# Tuning a minibinder against a Parcubacteria rhodanese domain

The surface covered by the binder was a mostly helical patch with a hydrophobic middle and a charged, polar rim. It belonged to a rhodanese domain-containing protein from the Parcubacteria group, of which this sequence may be just one domain.

Target: MQVKQLKAEVGSGKDIMIVDVREHDEYEKGEKMDEATNIPMGQMFIEASQGRLPKDKKIITVCKSGTRCQIVAKELKEKGYDIEFLEGGMDAWKGE

Starting minibinder, 90 residues: NEEEVEKLVKKLMKIVKKNPDLRELFRIYLRVAREVEEKGDPDDEEIQAVADLEKFFRKLFIKLLGNDDDKLLKRVFKKLVKAVEEELFQ

The two are predicted to dock like this:
């Protein structure tokens, strides 16, 4: 998903789950999206395996530059989640 | 030492065998690590992805074992990954 599209979806109040998959210490120190919940990559996979992530609404994964969140989205899409990653990550988000 | 490493590997393997969540996490880790290794010139973010997963495993082992010896846990992790791949995933 492109930054422009995600900004429009957030701005319209669309019911989406935004997850920042960075480690907690990187998340706390870095630029972060107020609308996101921080669930590190390993924990995100555990939450999915235990059935604690929604399959009935869109999930958007975020990280610094898009690579780590793309990995999470790819693995969980194969599990049947409606999931995408933010292209360019927080670097692109703040570069509006 | 080697005897302590083998003891901890056996303890963790018992836990992994009983926990489908952990087996799936190892499967994902093995796939991600292999793809990064085979790439020949992975970028910093791809390397970070492997490192983040390994950090998550180390935090988990500290909790499960009550032991925070980083050098010991790195050796335990390496042996455990090999054992999981050979015994559970071939």

The target's M41, F45, I46 and I71 formed the hydrophobic middle, with E23, Q43, S49, Q50, S65, T67, R68, E75 and K79 around it. The binder laid its second and third helices across them. All structures and changes in binding described here came from computation, not from experiment. Each round made one swap in the binder and compared it with the reference, the best design up to that point.

## Round 1: E35Q

E35, on the binder's second helix, only grazed target K74. With glutamine in its place, predicted binding was essentially unchanged. Q35 made the same glancing contact, so a negative charge at this edge probably contributed little. The starting design remained the reference.

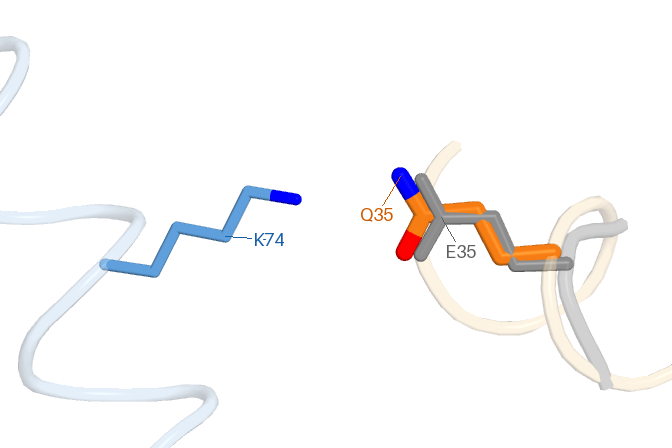
The E35Q swap beside target K74, with the old side chain in gray, the new one in orange and the target's residues in blue. Here and below, any dashes link polar atoms that lie close in one sampled model; the text goes by what most predictions agree on, which may be fewer bonds.

## Round 2: A49D

A49, on the binder's third helix, lay just within reach of target M41, R68 and I71. The aspartate variant was predicted to bind far worse and was dropped. It could not be placed reliably on the target, so its contacts were unknown. Plausibly, a larger, charged group fitted poorly beside methionine and isoleucine, even with an arginine nearby.

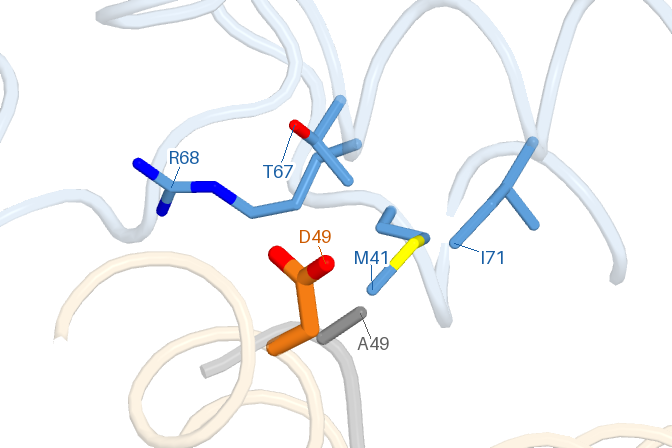
The A49D swap with target M41, T67, R68 and I71.

## Round 3: E46S

The binder's E46, also on the third helix, brushed target T67. Shortening it to serine left the ranking about the same, and the reference stood. S46 touched T67 just as lightly, suggesting that neither length nor charge mattered much here.

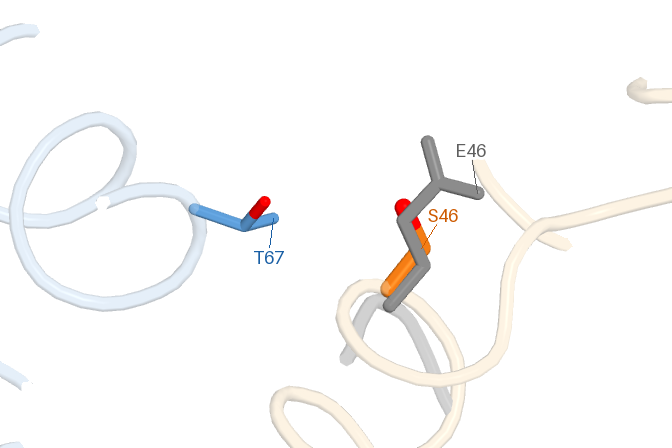
The E46S swap next to target T67.

## Round 4: L25I

L25, on the binder's second helix, rested against target F45 and I46. The isoleucine variant was expected to bind about as well and was not kept. I25 held both contacts, although binder L53 lost touch with target F45, and binder F56 with target Q43. Either aliphatic shape seemed to suit this hydrophobic spot.

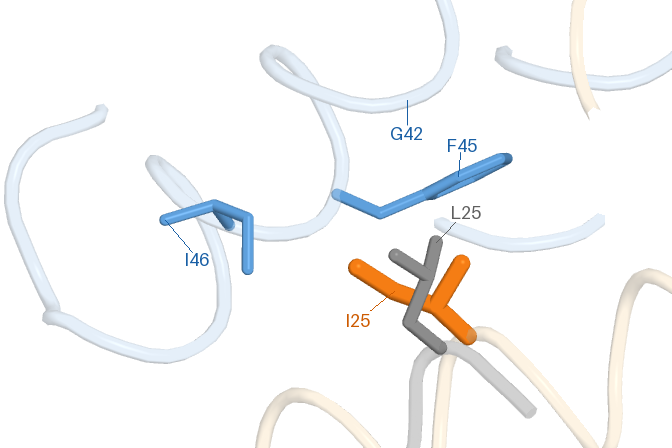
The L25I swap with target G42, F45 and I46.

## Round 5: E45N

From the binder's third helix, E45 hydrogen-bonded to target S65, lay against S65 and T67, and formed a salt bridge with R68. Asparagine made no real difference to predicted binding, so the reference stayed. N45 gave up the salt bridge but kept the hydrogen bond and the T67 contact. A neutral polar group was apparently enough.

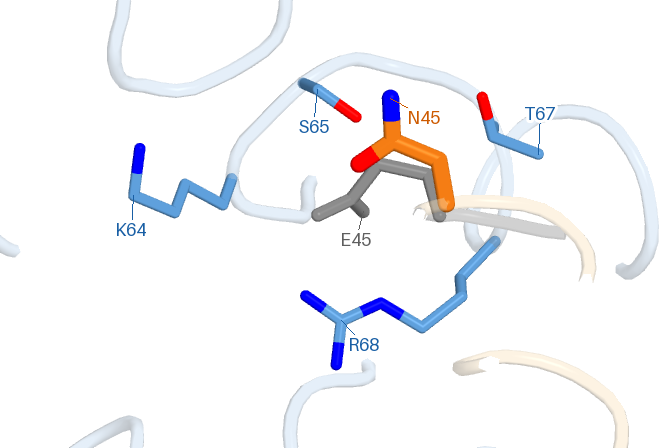
The E45N swap among target K64, S65, T67 and R68.

## Round 6: E46W

Tryptophan replaced the binder's E46, which had only skimmed target T67. The variant ranked level with the reference and was set aside. W46 settled against target T67 and I71, while binder L25 lost target I46 and binder R27 paired with target E75. Since serine and tryptophan both passed, the position was probably exposed and permissive.

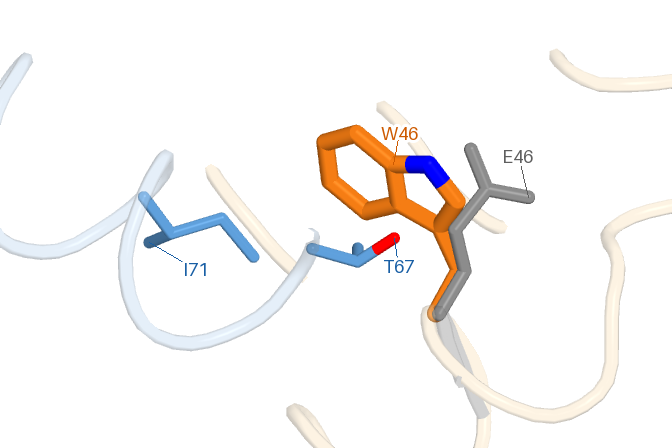
The E46W swap with target T67 and I71.

## Round 7: E45I

Isoleucine took the place of binder E45, the partner of target S65, T67 and R68. Predicted binding was sharply reduced, and the swap was discarded. I45 kept only the T67 contact. Asparagine had also lacked the salt bridge, so the likelier cause was a branched, nonpolar side chain facing a polar site where it could not hydrogen-bond.

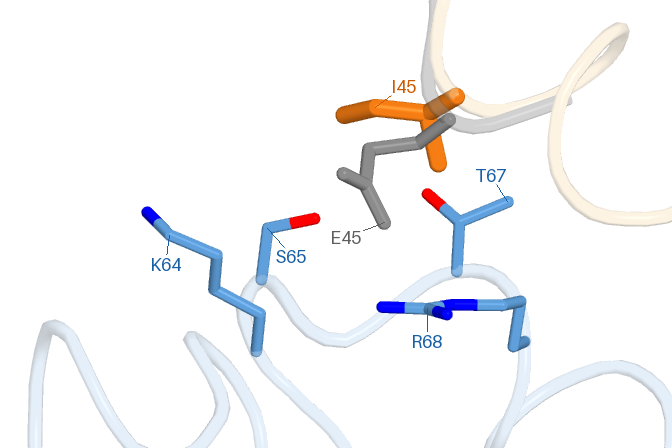
The E45I swap among target K64, S65, T67 and R68.

## Round 8: F56L

F56, on the binder's third helix, covered target G42, Q43 and I46. With leucine there, predicted binding was much the same, and the reference did not change. L56 retained G42 and I46 but not Q43. Among other shifts, binder D21 lost its hydrogen bond to target S49. The aromatic ring appeared dispensable.

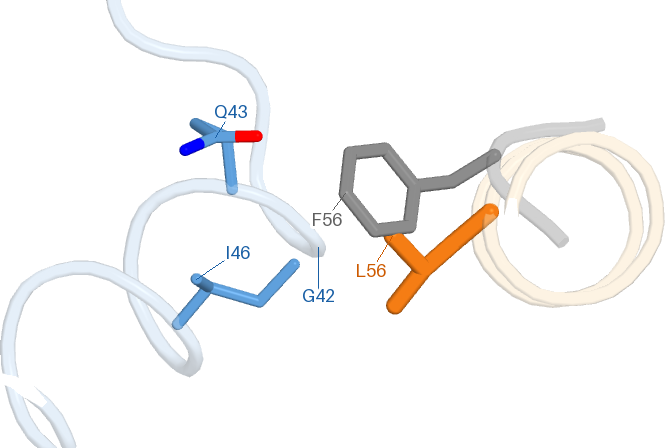
The F56L swap over target G42, Q43 and I46.

## Round 9: E24T

E24, on the binder's second helix, formed a salt bridge with target K79. The threonine variant was expected to be a weaker binder and was dropped. T24 made no persistent contact with the target, and binder L25 and L53 lost target I46 and F45, respectively. A short, β-branched residue may have lacked the reach, or suited the helix less well.

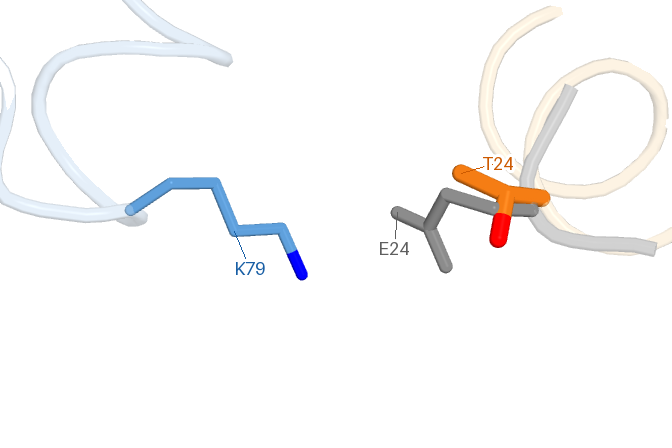
The E24T swap near target K79.

## Round 10: E24K

Lysine reversed the charge of binder E24, which had paired with target K79. Predicted binding was about unchanged, and the reference stayed. K24 lost the salt bridge and merely brushed target S49. That bridge therefore seemed optional, and its loss alone was unlikely to explain the threonine result.

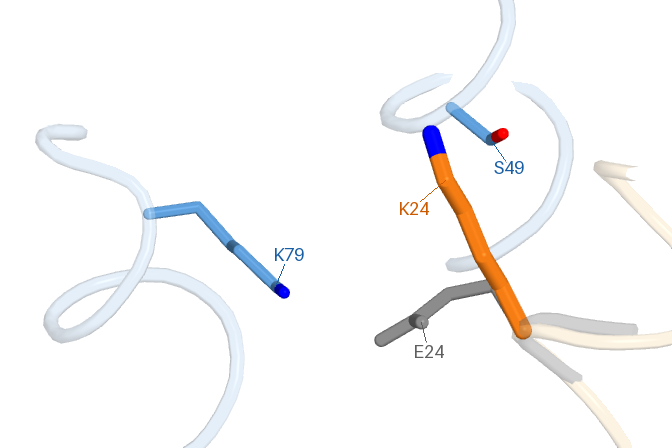
The E24K swap with target S49 and K79.

## Round 11: I28T

I28, on the binder's second helix, sat against target F45 and E75. The threonine variant ranked about the same and was not carried forward. T28 kept both neighbors, while binder V32 reached target E75 and binder E35 paired with target K74. A smaller branched residue seemed adequate at this boundary between hydrophobic and charged surface.

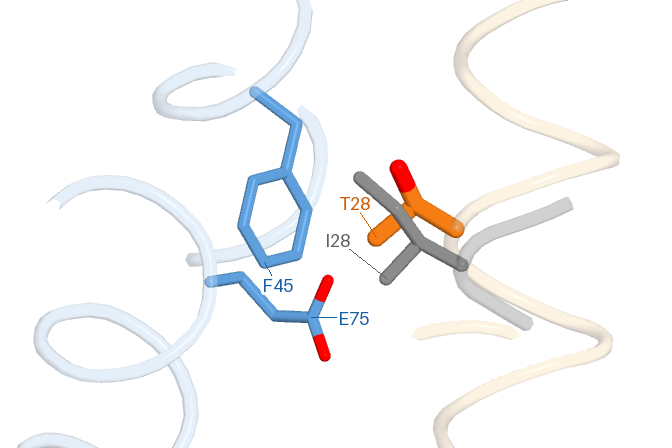
The I28T swap against target F45 and E75.

## Round 12: V32L

V32, further along the binder's second helix, leaned on target I71. Leucine was predicted neither to boost nor to diminish binding, so valine stayed. L32 met the same isoleucine, and its extra carbon apparently added little to an existing hydrophobic contact.

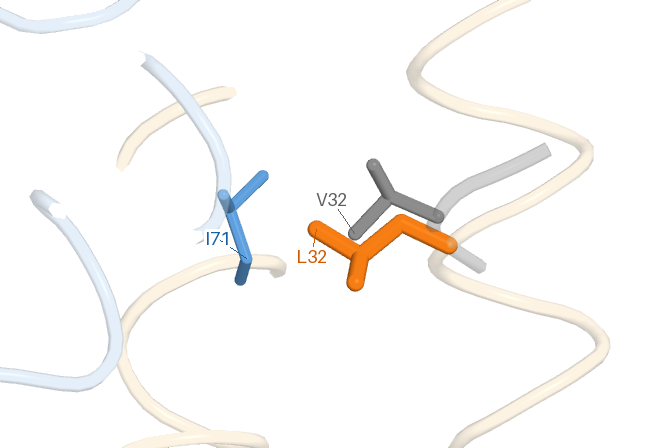
The V32L swap beside target I71.

## Round 13: F56K

Lysine replaced the binder's F56, which lay over target G42, Q43 and I46. This design was predicted to bind better and became the reference.

K56 gave up I46 but still lay along G42 and Q43, and it added a hydrogen bond to Q43. Elsewhere, binder R27 and R31 gained salt bridges to target E75 and E78, and binder L25 lost target I46. Each of those shifts had also appeared in variants that ranked no better. The likelier explanation was lysine itself, whose aliphatic stem could cover the surface while its tip offered a hydrogen bond that phenylalanine and leucine could not.

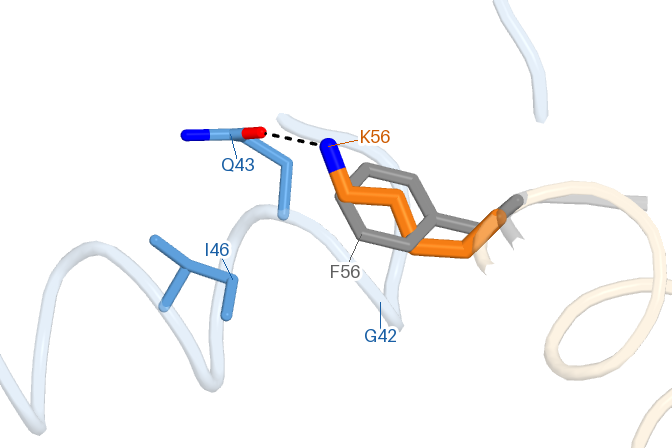
The F56K swap over target G42, Q43 and I46.

## Round 14: I28V

In the new reference, binder I28 still contacted target F45 and E75. Trimming it to valine left predicted binding effectively unchanged, and isoleucine was retained. V28 held both contacts, and binder L25 picked up target G42. As with threonine, a little less bulk seemed harmless.

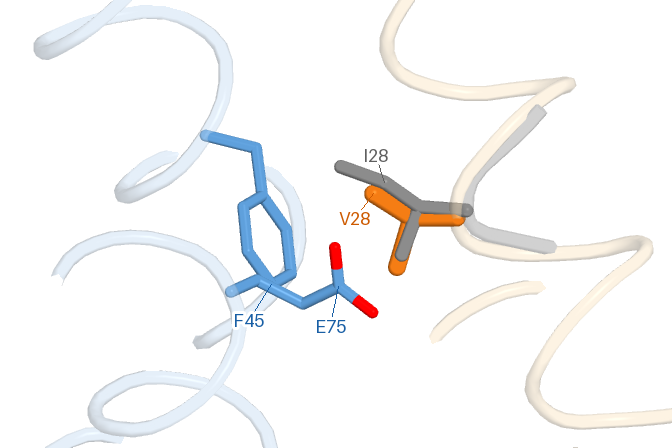
The I28V swap against target F45 and E75.

## Round 15: I28Y

Tyrosine went into the place of binder I28, against target F45 and E75. The variant ranked far worse and was discarded. Y28 touched the same residues, but binder R27 lost its salt bridge to target E75 and binder E45 loosened against target S65. Given that isoleucine, valine and threonine all fitted, the ring was probably too large and disturbed how the helices sat.

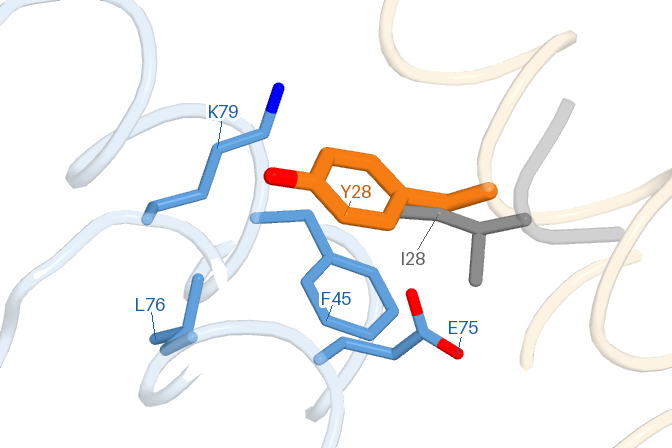
The I28Y swap with target F45, E75, L76 and K79.

## Round 16: E24R

Binder E24, salt-bridged to target K79 and close to the like-charged target E75, was changed to arginine. The swap was predicted to diminish binding and was not kept. R24 hydrogen-bonded to target S49, which binder D21 ceased to do, and pressed against the positive K79. Repulsion may have contributed, since lysine had not come so close to K79. Lysine was tested on the earlier reference, however, so the comparison was imperfect.

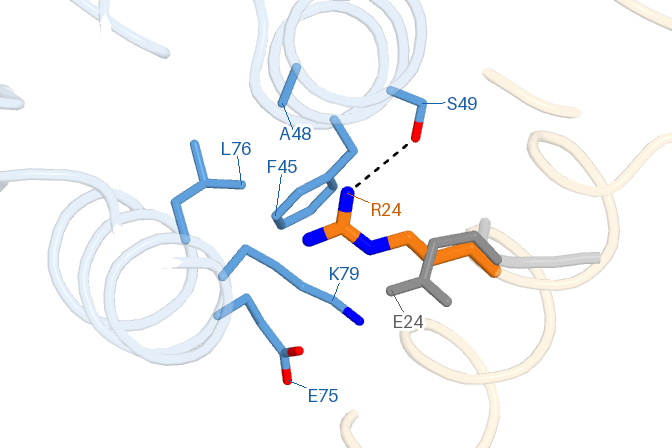
The E24R swap with target F45, A48, S49, E75, L76 and K79.

## Round 17: E45R

Arginine replaced binder E45 beside target S65, T67 and R68. The variant was expected to be a much weaker binder and was dropped. No trustworthy model of the complex emerged, but a long positive side chain would presumably have been crowded and repelled near target R68 and K64. Only the smaller polar residues, glutamate and asparagine, had suited this site.

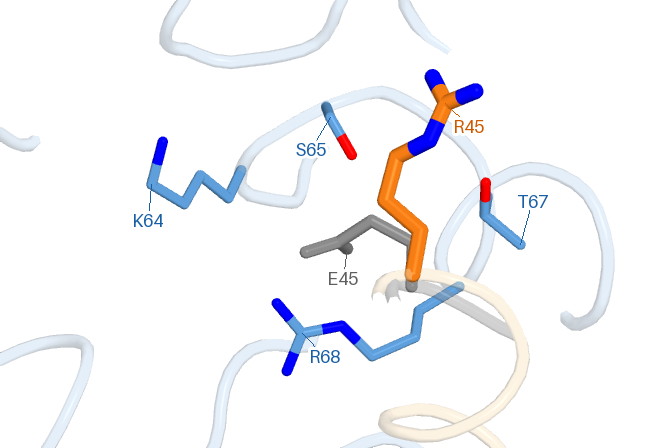
The E45R swap among target K64, S65, T67 and R68.

## Round 18: D21A

D21, on the binder's second helix, hydrogen-bonded to target S49 and Q50. With alanine there, predicted binding improved, and this design became the reference. A21 lost those bonds and only grazed the same residues, so the contacts did not explain the gain. The hydrogen bonds may not have repaid the cost of stripping water from a carboxylate, or alanine may have favored the helix.

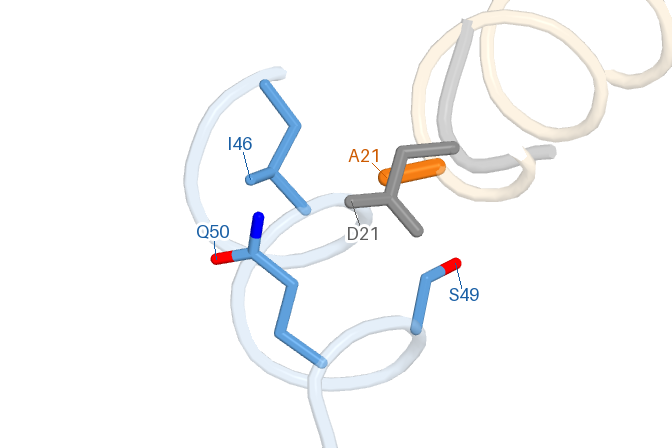
The D21A swap with target I46, S49 and Q50.

## What the target wants from a binder

The best design overall carried F56K and D21A. It ranked better than the start, and its interface was modelled with confidence.

Final sequence: NEEEVEKLVKKLMKIVKKNPALRELFRIYLRVAREVEEKGDPDDEEIQAVADLEKKFRKLFIKLLGNDDDKLLKRVFKKLVKAVEEELFQ

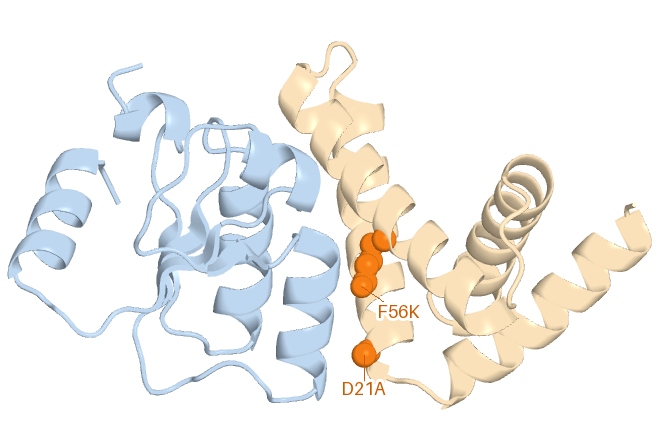
The whole final complex, with the target in pale blue, the binder in pale orange and the side chains that differ from the start as orange spheres.

The predictions favored modestly sized side chains over the target's hydrophobic middle. Binder L25, I28 and L53 gathered around target F45, with L53 also on M41, while binder V32 covered target I71. Isoleucine served equally at binder position 25, valine or threonine at 28, and leucine at 32.

Around the rim, they favored lysine at binder position 56, hydrogen-bonding to target Q43, and alanine over aspartate at 21, facing target S49 and Q50. Position 45 did best with glutamate or asparagine near target S65, T67 and R68, although the final model did not keep the hydrogen bond to S65. Position 24 accepted glutamate or lysine, and 35 and 46 were indifferent to the swaps tried. Salt bridges from binder R31 to target E75 and E78, binder D52 to target R68, and binder K59 to target E23 completed the modelled interface, but those binder residues, like L53, were never varied.

The predictions argued most strongly against aspartate in place of the binder's small A49, a bulky tyrosine at 28, and isoleucine or arginine at 45. Threonine and arginine at 24 were also disfavored, though less severely.